Researcher: The target is a PRD domain-containing protein from Carnobacteriaceae, with the sequence MIIEKLNILEQGTIIDSETKEWVIRIREALKMYDECLGDTEMEVFLIHLAMADARRKQNDTSVQAMDDAFFKEVQEHEKYALSQQIYTELLSDKHFSEPEMTYIYLHLVNMLGGN

The starting minibinder is NRLSRRFESSPKIYEYEGNVFQLPVIIGKSGVVVEVAAKGKPILVQLPGKKYDMEDLEEKFKRHIEENEDPIEALKKFIEEIKEEAAKQ

The two are predicted to dock like this:
């Protein structure tokens, strides 16, 4: 299911094969943090991550800073600390822009808190 | 563990005429984040913090996609509609 959607993004030239393969590796790695995460729970985050990586590779700076009130909502989420751990361990070597990072955190807390 | 949930999200991805759309992914108290991929370009927008209904957003987005040949233009019109509605509240 998620692989099929990643294939559609690749066929549409939105992501390249390197991004697709990387997102699949992140999918597998996330199970080490929460073994109850299935494709349904991860789908929104993984598709966002694929698009974020595509923007990063293209130096696309169109993502605007997240509204402070909205990001405060993210930071107050009970899963924020786990999201910071996941980001640091799995994603930080990509050096996403600060605006992109805040949306990655939003998607992480949503995934982890949406069981 | 629903007690900690603060966001509502849709996992739906739409395929239409060779384009892929992911439509409003996450609704919080302070707004909604919409992310769409169309014609080789991923677009992410935060819309203003108002009350949103996921089914209503999905229906409006689908309507704009179906009514416009250009999916980028459809997305722009969807965003403008939502912003205009938020400004009236």

Modeller: Every structure and binding outcome here comes from computation, not experiment.

Researcher: In the binder, Val20 rests on the target's Ile8 and Leu9, and Gln22 on its Ile47. What do p.Val20Phe and p.Gln22Leu do?

Modeller: Predicted binding is essentially unchanged, so the starting design remains the baseline. Phe20 keeps only Ile8, and Leu22 just grazes Ile47. The added hydrophobic bulk seems to find no extra surface.

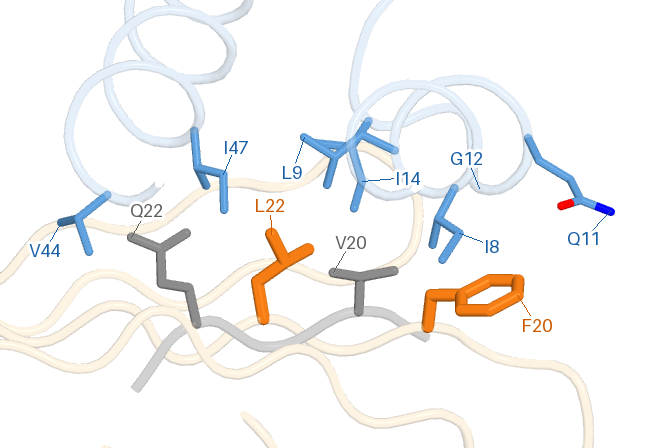
Binder substitutions p.Val20Phe and p.Gln22Leu near target Ile8, Leu9 and Ile47, with old side chains gray, new ones orange and target residues blue. Only one of the repeated predictions is pictured each time, with dashes for its possible hydrogen bonds; the description keeps to bonds found in a majority of the models.

Researcher: And p.Gln22Leu with p.Pro42Ile? The fourth-strand proline lies against the target's Met51 and Arg55.

Modeller: This variant is predicted to strengthen binding greatly and becomes the baseline. The binder shifts, and Leu22 covers target Ile47 and Met51. Ile42 adds target Ile14 and Ala54, plus a backbone hydrogen bond to Arg55. Fuller burial of this patch probably helps, though neither substitution is isolated.

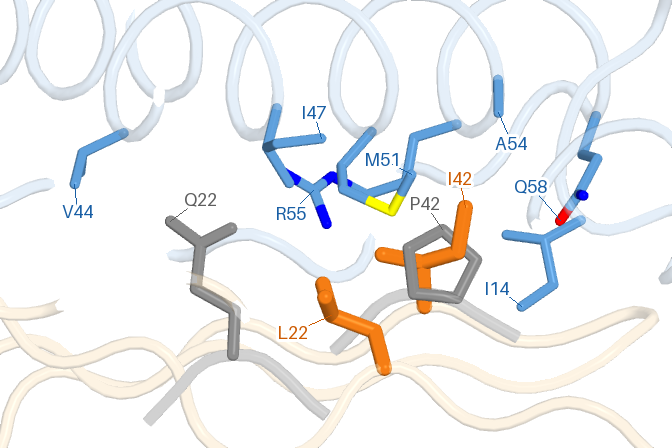
Substitutions p.Pro42Ile and p.Gln22Leu with target Ile14, Ile47, Met51, Ala54 and Arg55.

Researcher: What about p.Ser4Asn and p.Gln46Leu? Ser4 brushes target Gly113, while Gln46 hydrogen-bonds to target Asp67, including its backbone.

Modeller: They are computed to be unfavorable. Asn4 has no lasting contact. Leu46 meets target Met66 and Phe70, but losing the amide's hydrogen bonds may outweigh that.

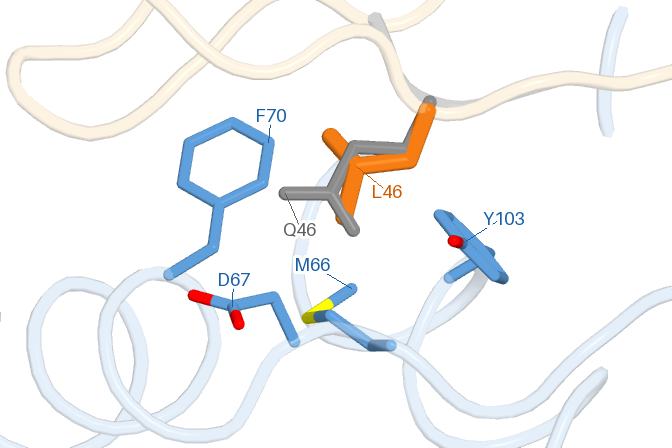
Substitution p.Gln46Leu with target Met66, Asp67 and Phe70.

Researcher: Suppose p.Gln46Leu accompanies p.Ile26Val, at a second-strand position with no steady contact in this baseline.

Modeller: That is predicted to weaken binding sharply. Val26 reaches target His107, and Leu46 lies on Met66, Phe70 and Tyr103. The Asp67 bonds vanish again, however, as does binder Lys41's salt bridge to target Asp60.

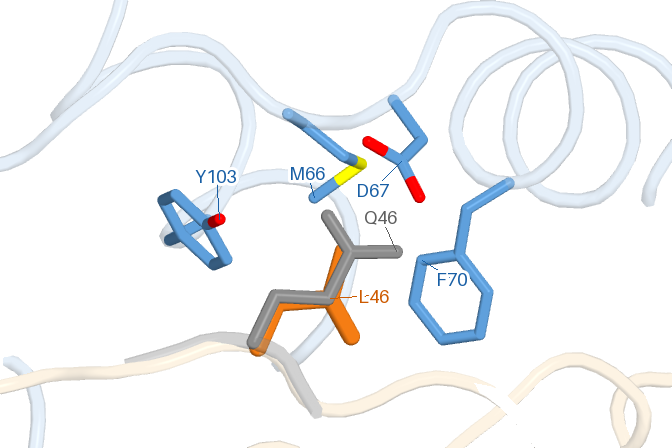
Substitution p.Gln46Leu with target Asp67, Phe70 and Tyr103.

Researcher: Binder Leu3 and Phe21 only skim the target's His77 and Ile14, respectively. How do p.Leu3Arg and p.Phe21Ile fare?

Modeller: The pair is computed to be unfavorable. Neither new residue holds a contact, and the binder moves, drawing its Ile13 off target Ile8 and Leu9. The effect may be indirect.

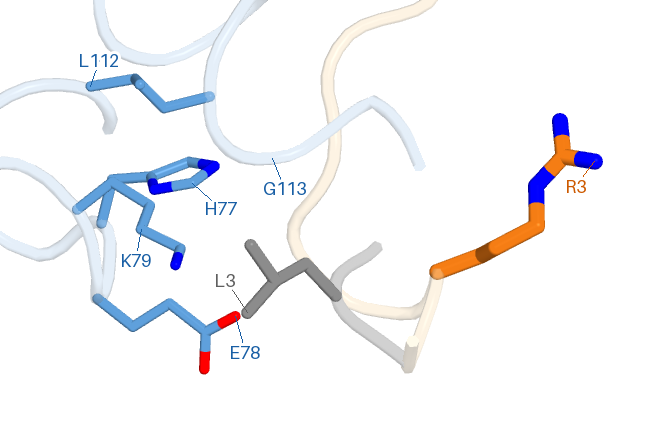
Substitution p.Leu3Arg near target His77 and Glu78.

Researcher: What if p.Ile42Leu joins p.Gln46Leu, altering both the residue over target Met51 and the partner of target Asp67?

Modeller: The variant is predicted to weaken binding substantially. In a shifted pose, Leu42 retains only target Arg55, and Leu46 touches Asp67 without hydrogen bonding. Leucine may fit position 42 poorly, but p.Gln46Leu also features in other setbacks.

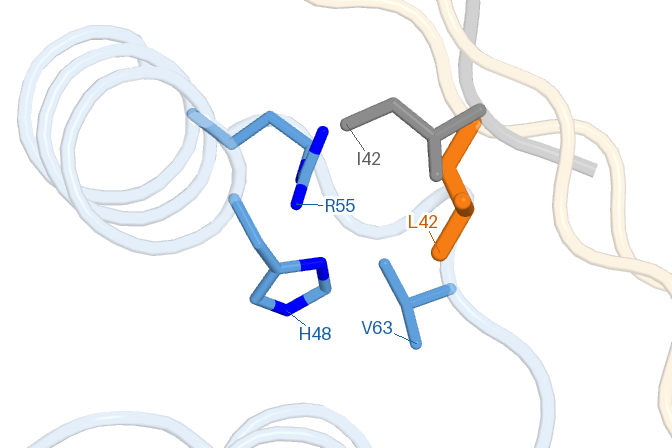
Substitution p.Ile42Leu near target His48 and Arg55, with the old binder laid onto the new pose.

Researcher: Binder Glu35 hydrogen-bonds to target His48, touches Met51 and forms a salt bridge with Arg55. Binder Leu44 sits on target Val63 and Tyr103. What of p.Glu35Gln with p.Leu44Glu?

Modeller: Together they are computed to be highly unfavorable. The binder repositions, Gln35 bonds to target His107 instead, and Glu44 keeps only Tyr103. Removing a charge pair and placing a carboxylate on nonpolar surface could both be costly.

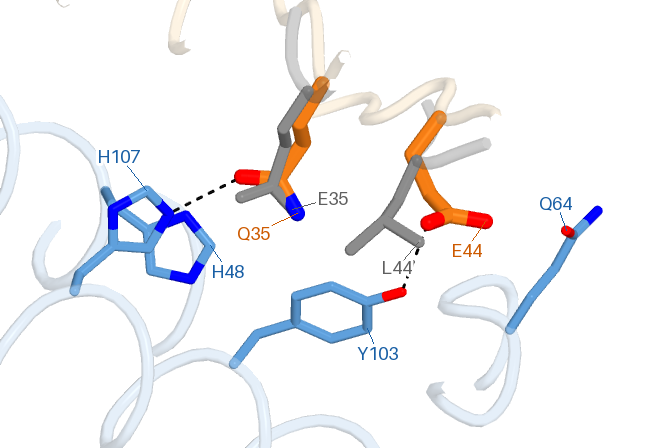
Substitutions p.Glu35Gln and p.Leu44Glu with target His48, Tyr103 and His107, the old binder overlaid on the new pose.

Researcher: Neither Pro24, in the binder's second strand, nor Lys29, in the following loop, steadily touches the target. What about p.Pro24Gln and p.Lys29Arg?

Modeller: These are predicted to strengthen binding, and both enter the baseline. Gln24 lies against target Val44 and Ile47 and hydrogen-bonds to Val44's backbone. Arg29 rests on target Glu73, bonding through its own backbone. As the pose shifts, binder Phe7 regains target Phe70, Glu73 and His77. The gain may be spread across these contacts.

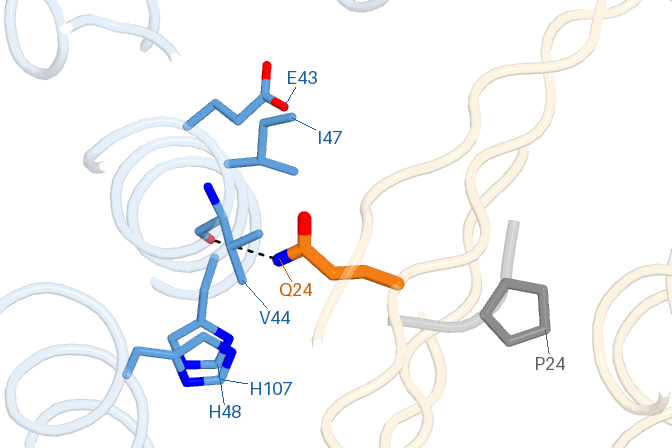
Substitution p.Pro24Gln with target Val44 and Ile47, the old binder overlaid on the new pose.

Researcher: Consider p.Ile13Val and p.Leu44Ala. First-strand Ile13 contacts target Lys5 and Leu9, and Leu44 still covers target Val63 and Tyr103.

Modeller: Shortening both is predicted to weaken binding markedly. Val13 trades Leu9 for target Glu43 and Val44, while Ala44 loses Val63. Presumably the smaller side chains cannot reach those hydrophobic partners.

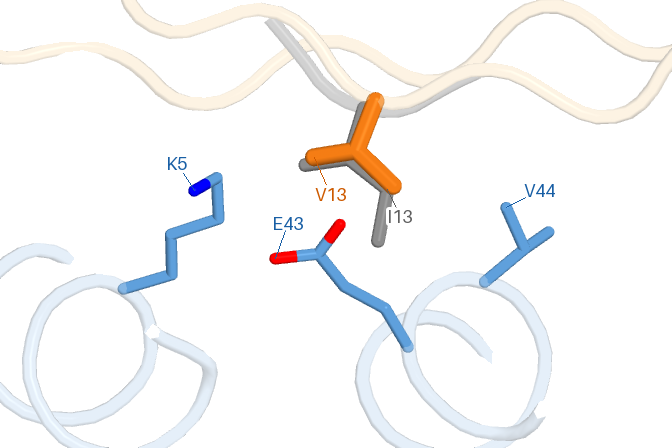
Substitution p.Ile13Val with target Lys5, Glu43 and Val44, the old binder overlaid on the new pose.

Researcher: And p.Gly28Asn with p.Ala37Val? The loop glycine grazes target Phe70 and Glu73, and the third-strand alanine meets target Ile14.

Modeller: This combination is computed to be unfavorable. Asn28 contacts Phe70 and bonds to Glu73, and Val37 adds target Met51. Yet binder Phe7 leaves Phe70, Glu73 and His77. Crowding is possible, though the contacts don't settle it.

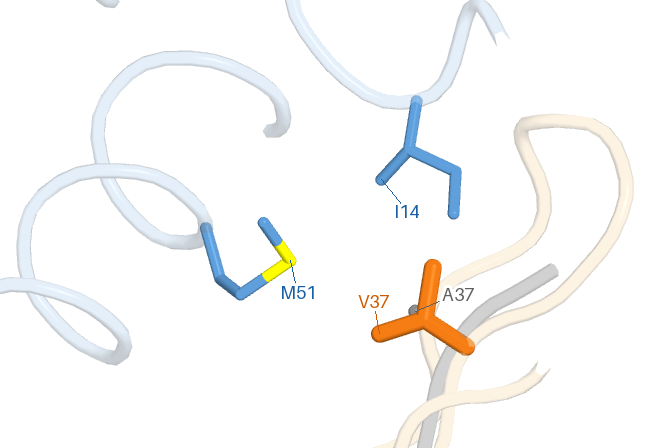
Substitution p.Ala37Val with target Ile14 and Met51.

Researcher: How about polar replacements, p.Ile13Thr and p.Ala37Gln, for the residues on target Leu9 and Ile14?

Modeller: They are predicted to weaken binding severely. Thr13 hydrogen-bonds to target Lys5 and Glu43, and Gln37 to His48 and Arg55. But the binder shifts, and these positions abandon Leu9 and Ile14. The new bonds apparently cannot repay that loss.

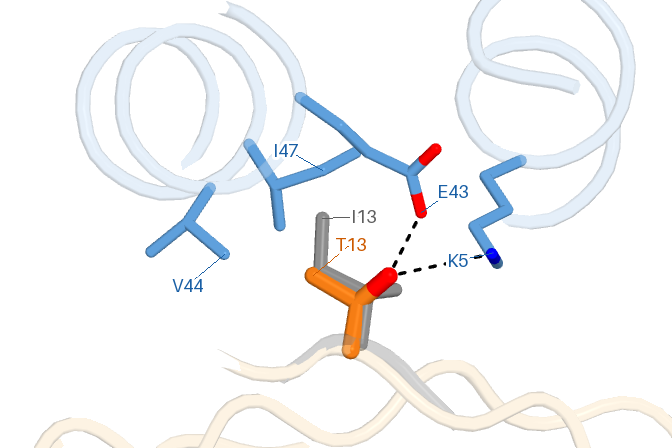
Substitution p.Ile13Thr with target Lys5, Glu43 and Ile47, the old binder overlaid on the new pose.

Researcher: What happens with p.Arg29Gln and p.Ala37Leu, whose current residues lean on target Glu73 and Ile14, respectively?

Modeller: The result is computed to be strongly unfavorable. Gln29 keeps just the backbone bond to Glu73. Leu37 adds target Leu9, which binder Ile13 loses, suggesting that bulk at 37 displaces neighbors.

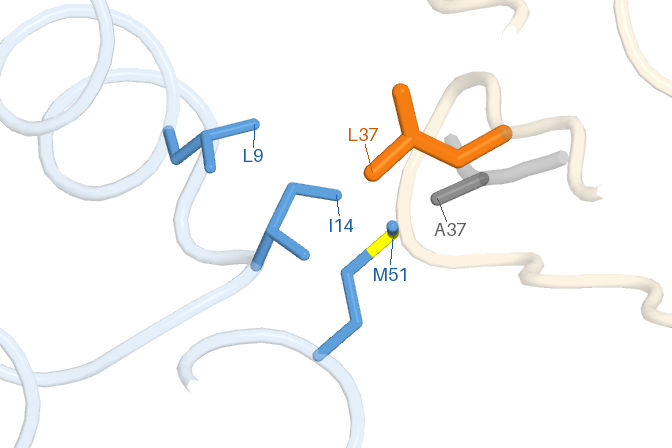
Substitution p.Ala37Leu with target Leu9, Ile14 and Met51.

Researcher: Binder Gly31 hardly meets target Phe70, and Ile42 now rests only on target Met51. What do p.Gly31Ala and p.Ile42Gln do?

Modeller: Predicted binding stays level, and the baseline stands. Ala31 settles on Phe70. Gln42 touches target Met51 and Ala54 and hydrogen-bonds to Ile14's backbone, Arg55 and Gln58. Position 42 evidently tolerates a polar residue that finds partners.

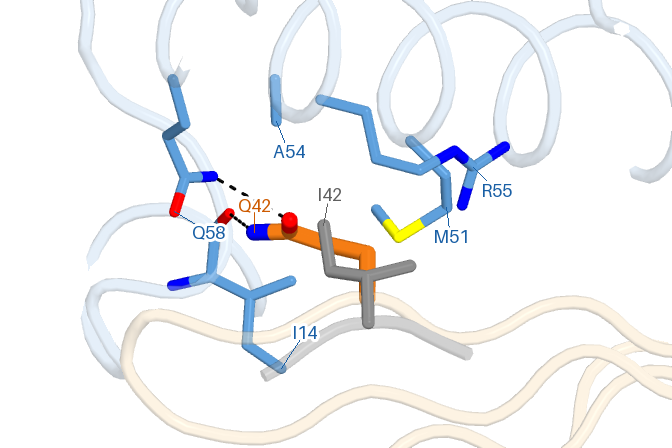
Substitution p.Ile42Gln with target Ile14, Met51, Arg55 and Gln58.

Researcher: What about p.Pro11Arg and p.Lys39Trp? First-strand Pro11 sits on target Glu43 and Val44, and the loop's Lys39 on target Thr13.

Modeller: Such a pair is predicted to weaken binding considerably. Arg11 touches target Val44 and Asn110 and bonds to Glu41's backbone, while Trp39 meets Gly12 and Ile14. The binder moves, perhaps to accommodate the bulk, and its Ile13 again loses target Leu9.

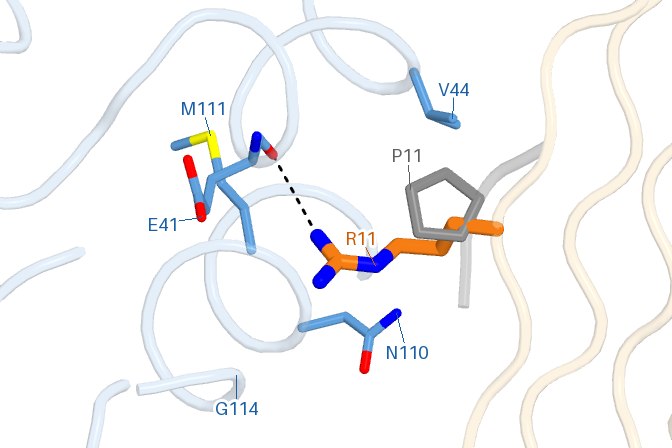
Substitution p.Pro11Arg with target Glu41, Val44 and Asn110, the old binder overlaid on the new pose.

Researcher: And p.Arg5His with p.Gln24Val? Arg5 skims target Gly113, while Gln24 contacts target Val44 and Ile47 and bonds to the former's backbone.

Modeller: The change is computed to be neutral and is not kept. His5's backbone bonds to target His77, while Val24 only brushes its neighbors. Gln24's hydrogen bond may be dispensable, or His5 may compensate.

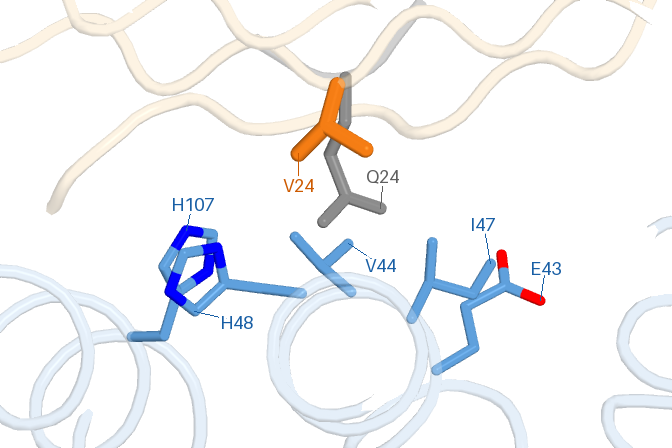
Substitution p.Gln24Val with target Val44, Ile47 and His107.

Researcher: What of p.Arg5Tyr with p.Ala38Phe, where the old residues graze target Gly113 and Ile14, respectively?

Modeller: Predicted binding hardly moves, so the baseline stays. Tyr5 bonds to target His77 through its backbone, and Phe38 still scarcely reaches Ile14. Neither ring seems to find a pocket.

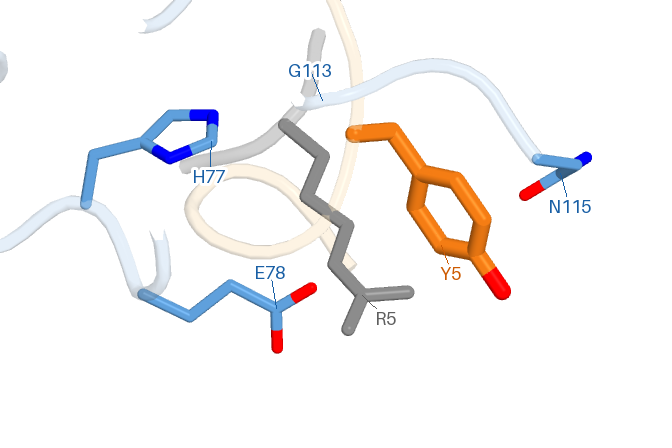
Substitution p.Arg5Tyr near target His77 and Gly113.

Researcher: Which design is best overall?

Modeller: The one carrying p.Gln22Leu, p.Pro24Gln, p.Lys29Arg and p.Pro42Ile, which is predicted to strengthen binding greatly over the start, with a confidently modelled interface. Its sequence is NRLSRRFESSPKIYEYEGNVFLLQVIIGRSGVVVEVAAKGKIILVQLPGKKYDMEDLEEKFKRHIEENEDPIEALKKFIEEIKEEAAKQ

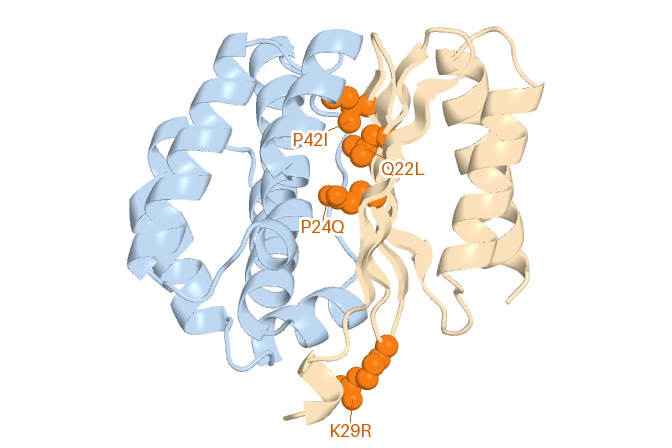
The final complex, with the target pale blue, the binder pale orange and side chains that differ from the start as orange spheres.

Researcher: What does this target want from a binder?

Modeller: The predictions favor hydrophobic cover with well-placed polar anchors, although paired substitutions leave individual contributions uncertain. The cover comes from binder Ile13 on target Leu9, Leu22 on Ile47 and Met51, and Leu44 on Val63 and Tyr103. Binder Phe7, Ile26 and Val33 surround target Leu106. The anchors are binder Glu35, acidic opposite target Arg55, and Gln46, an amide beside target Asp67. Binder Gln24 on target Val44 and Arg29 on target Glu73 are favored together, and position 42 accepts isoleucine or glutamine over target Met51.

The predictions argue against enlarging binder Ala37, smaller or polar residues at 13 and 44, leucine at 46, neutralizing Glu35, and combined bulk at 11 and 39.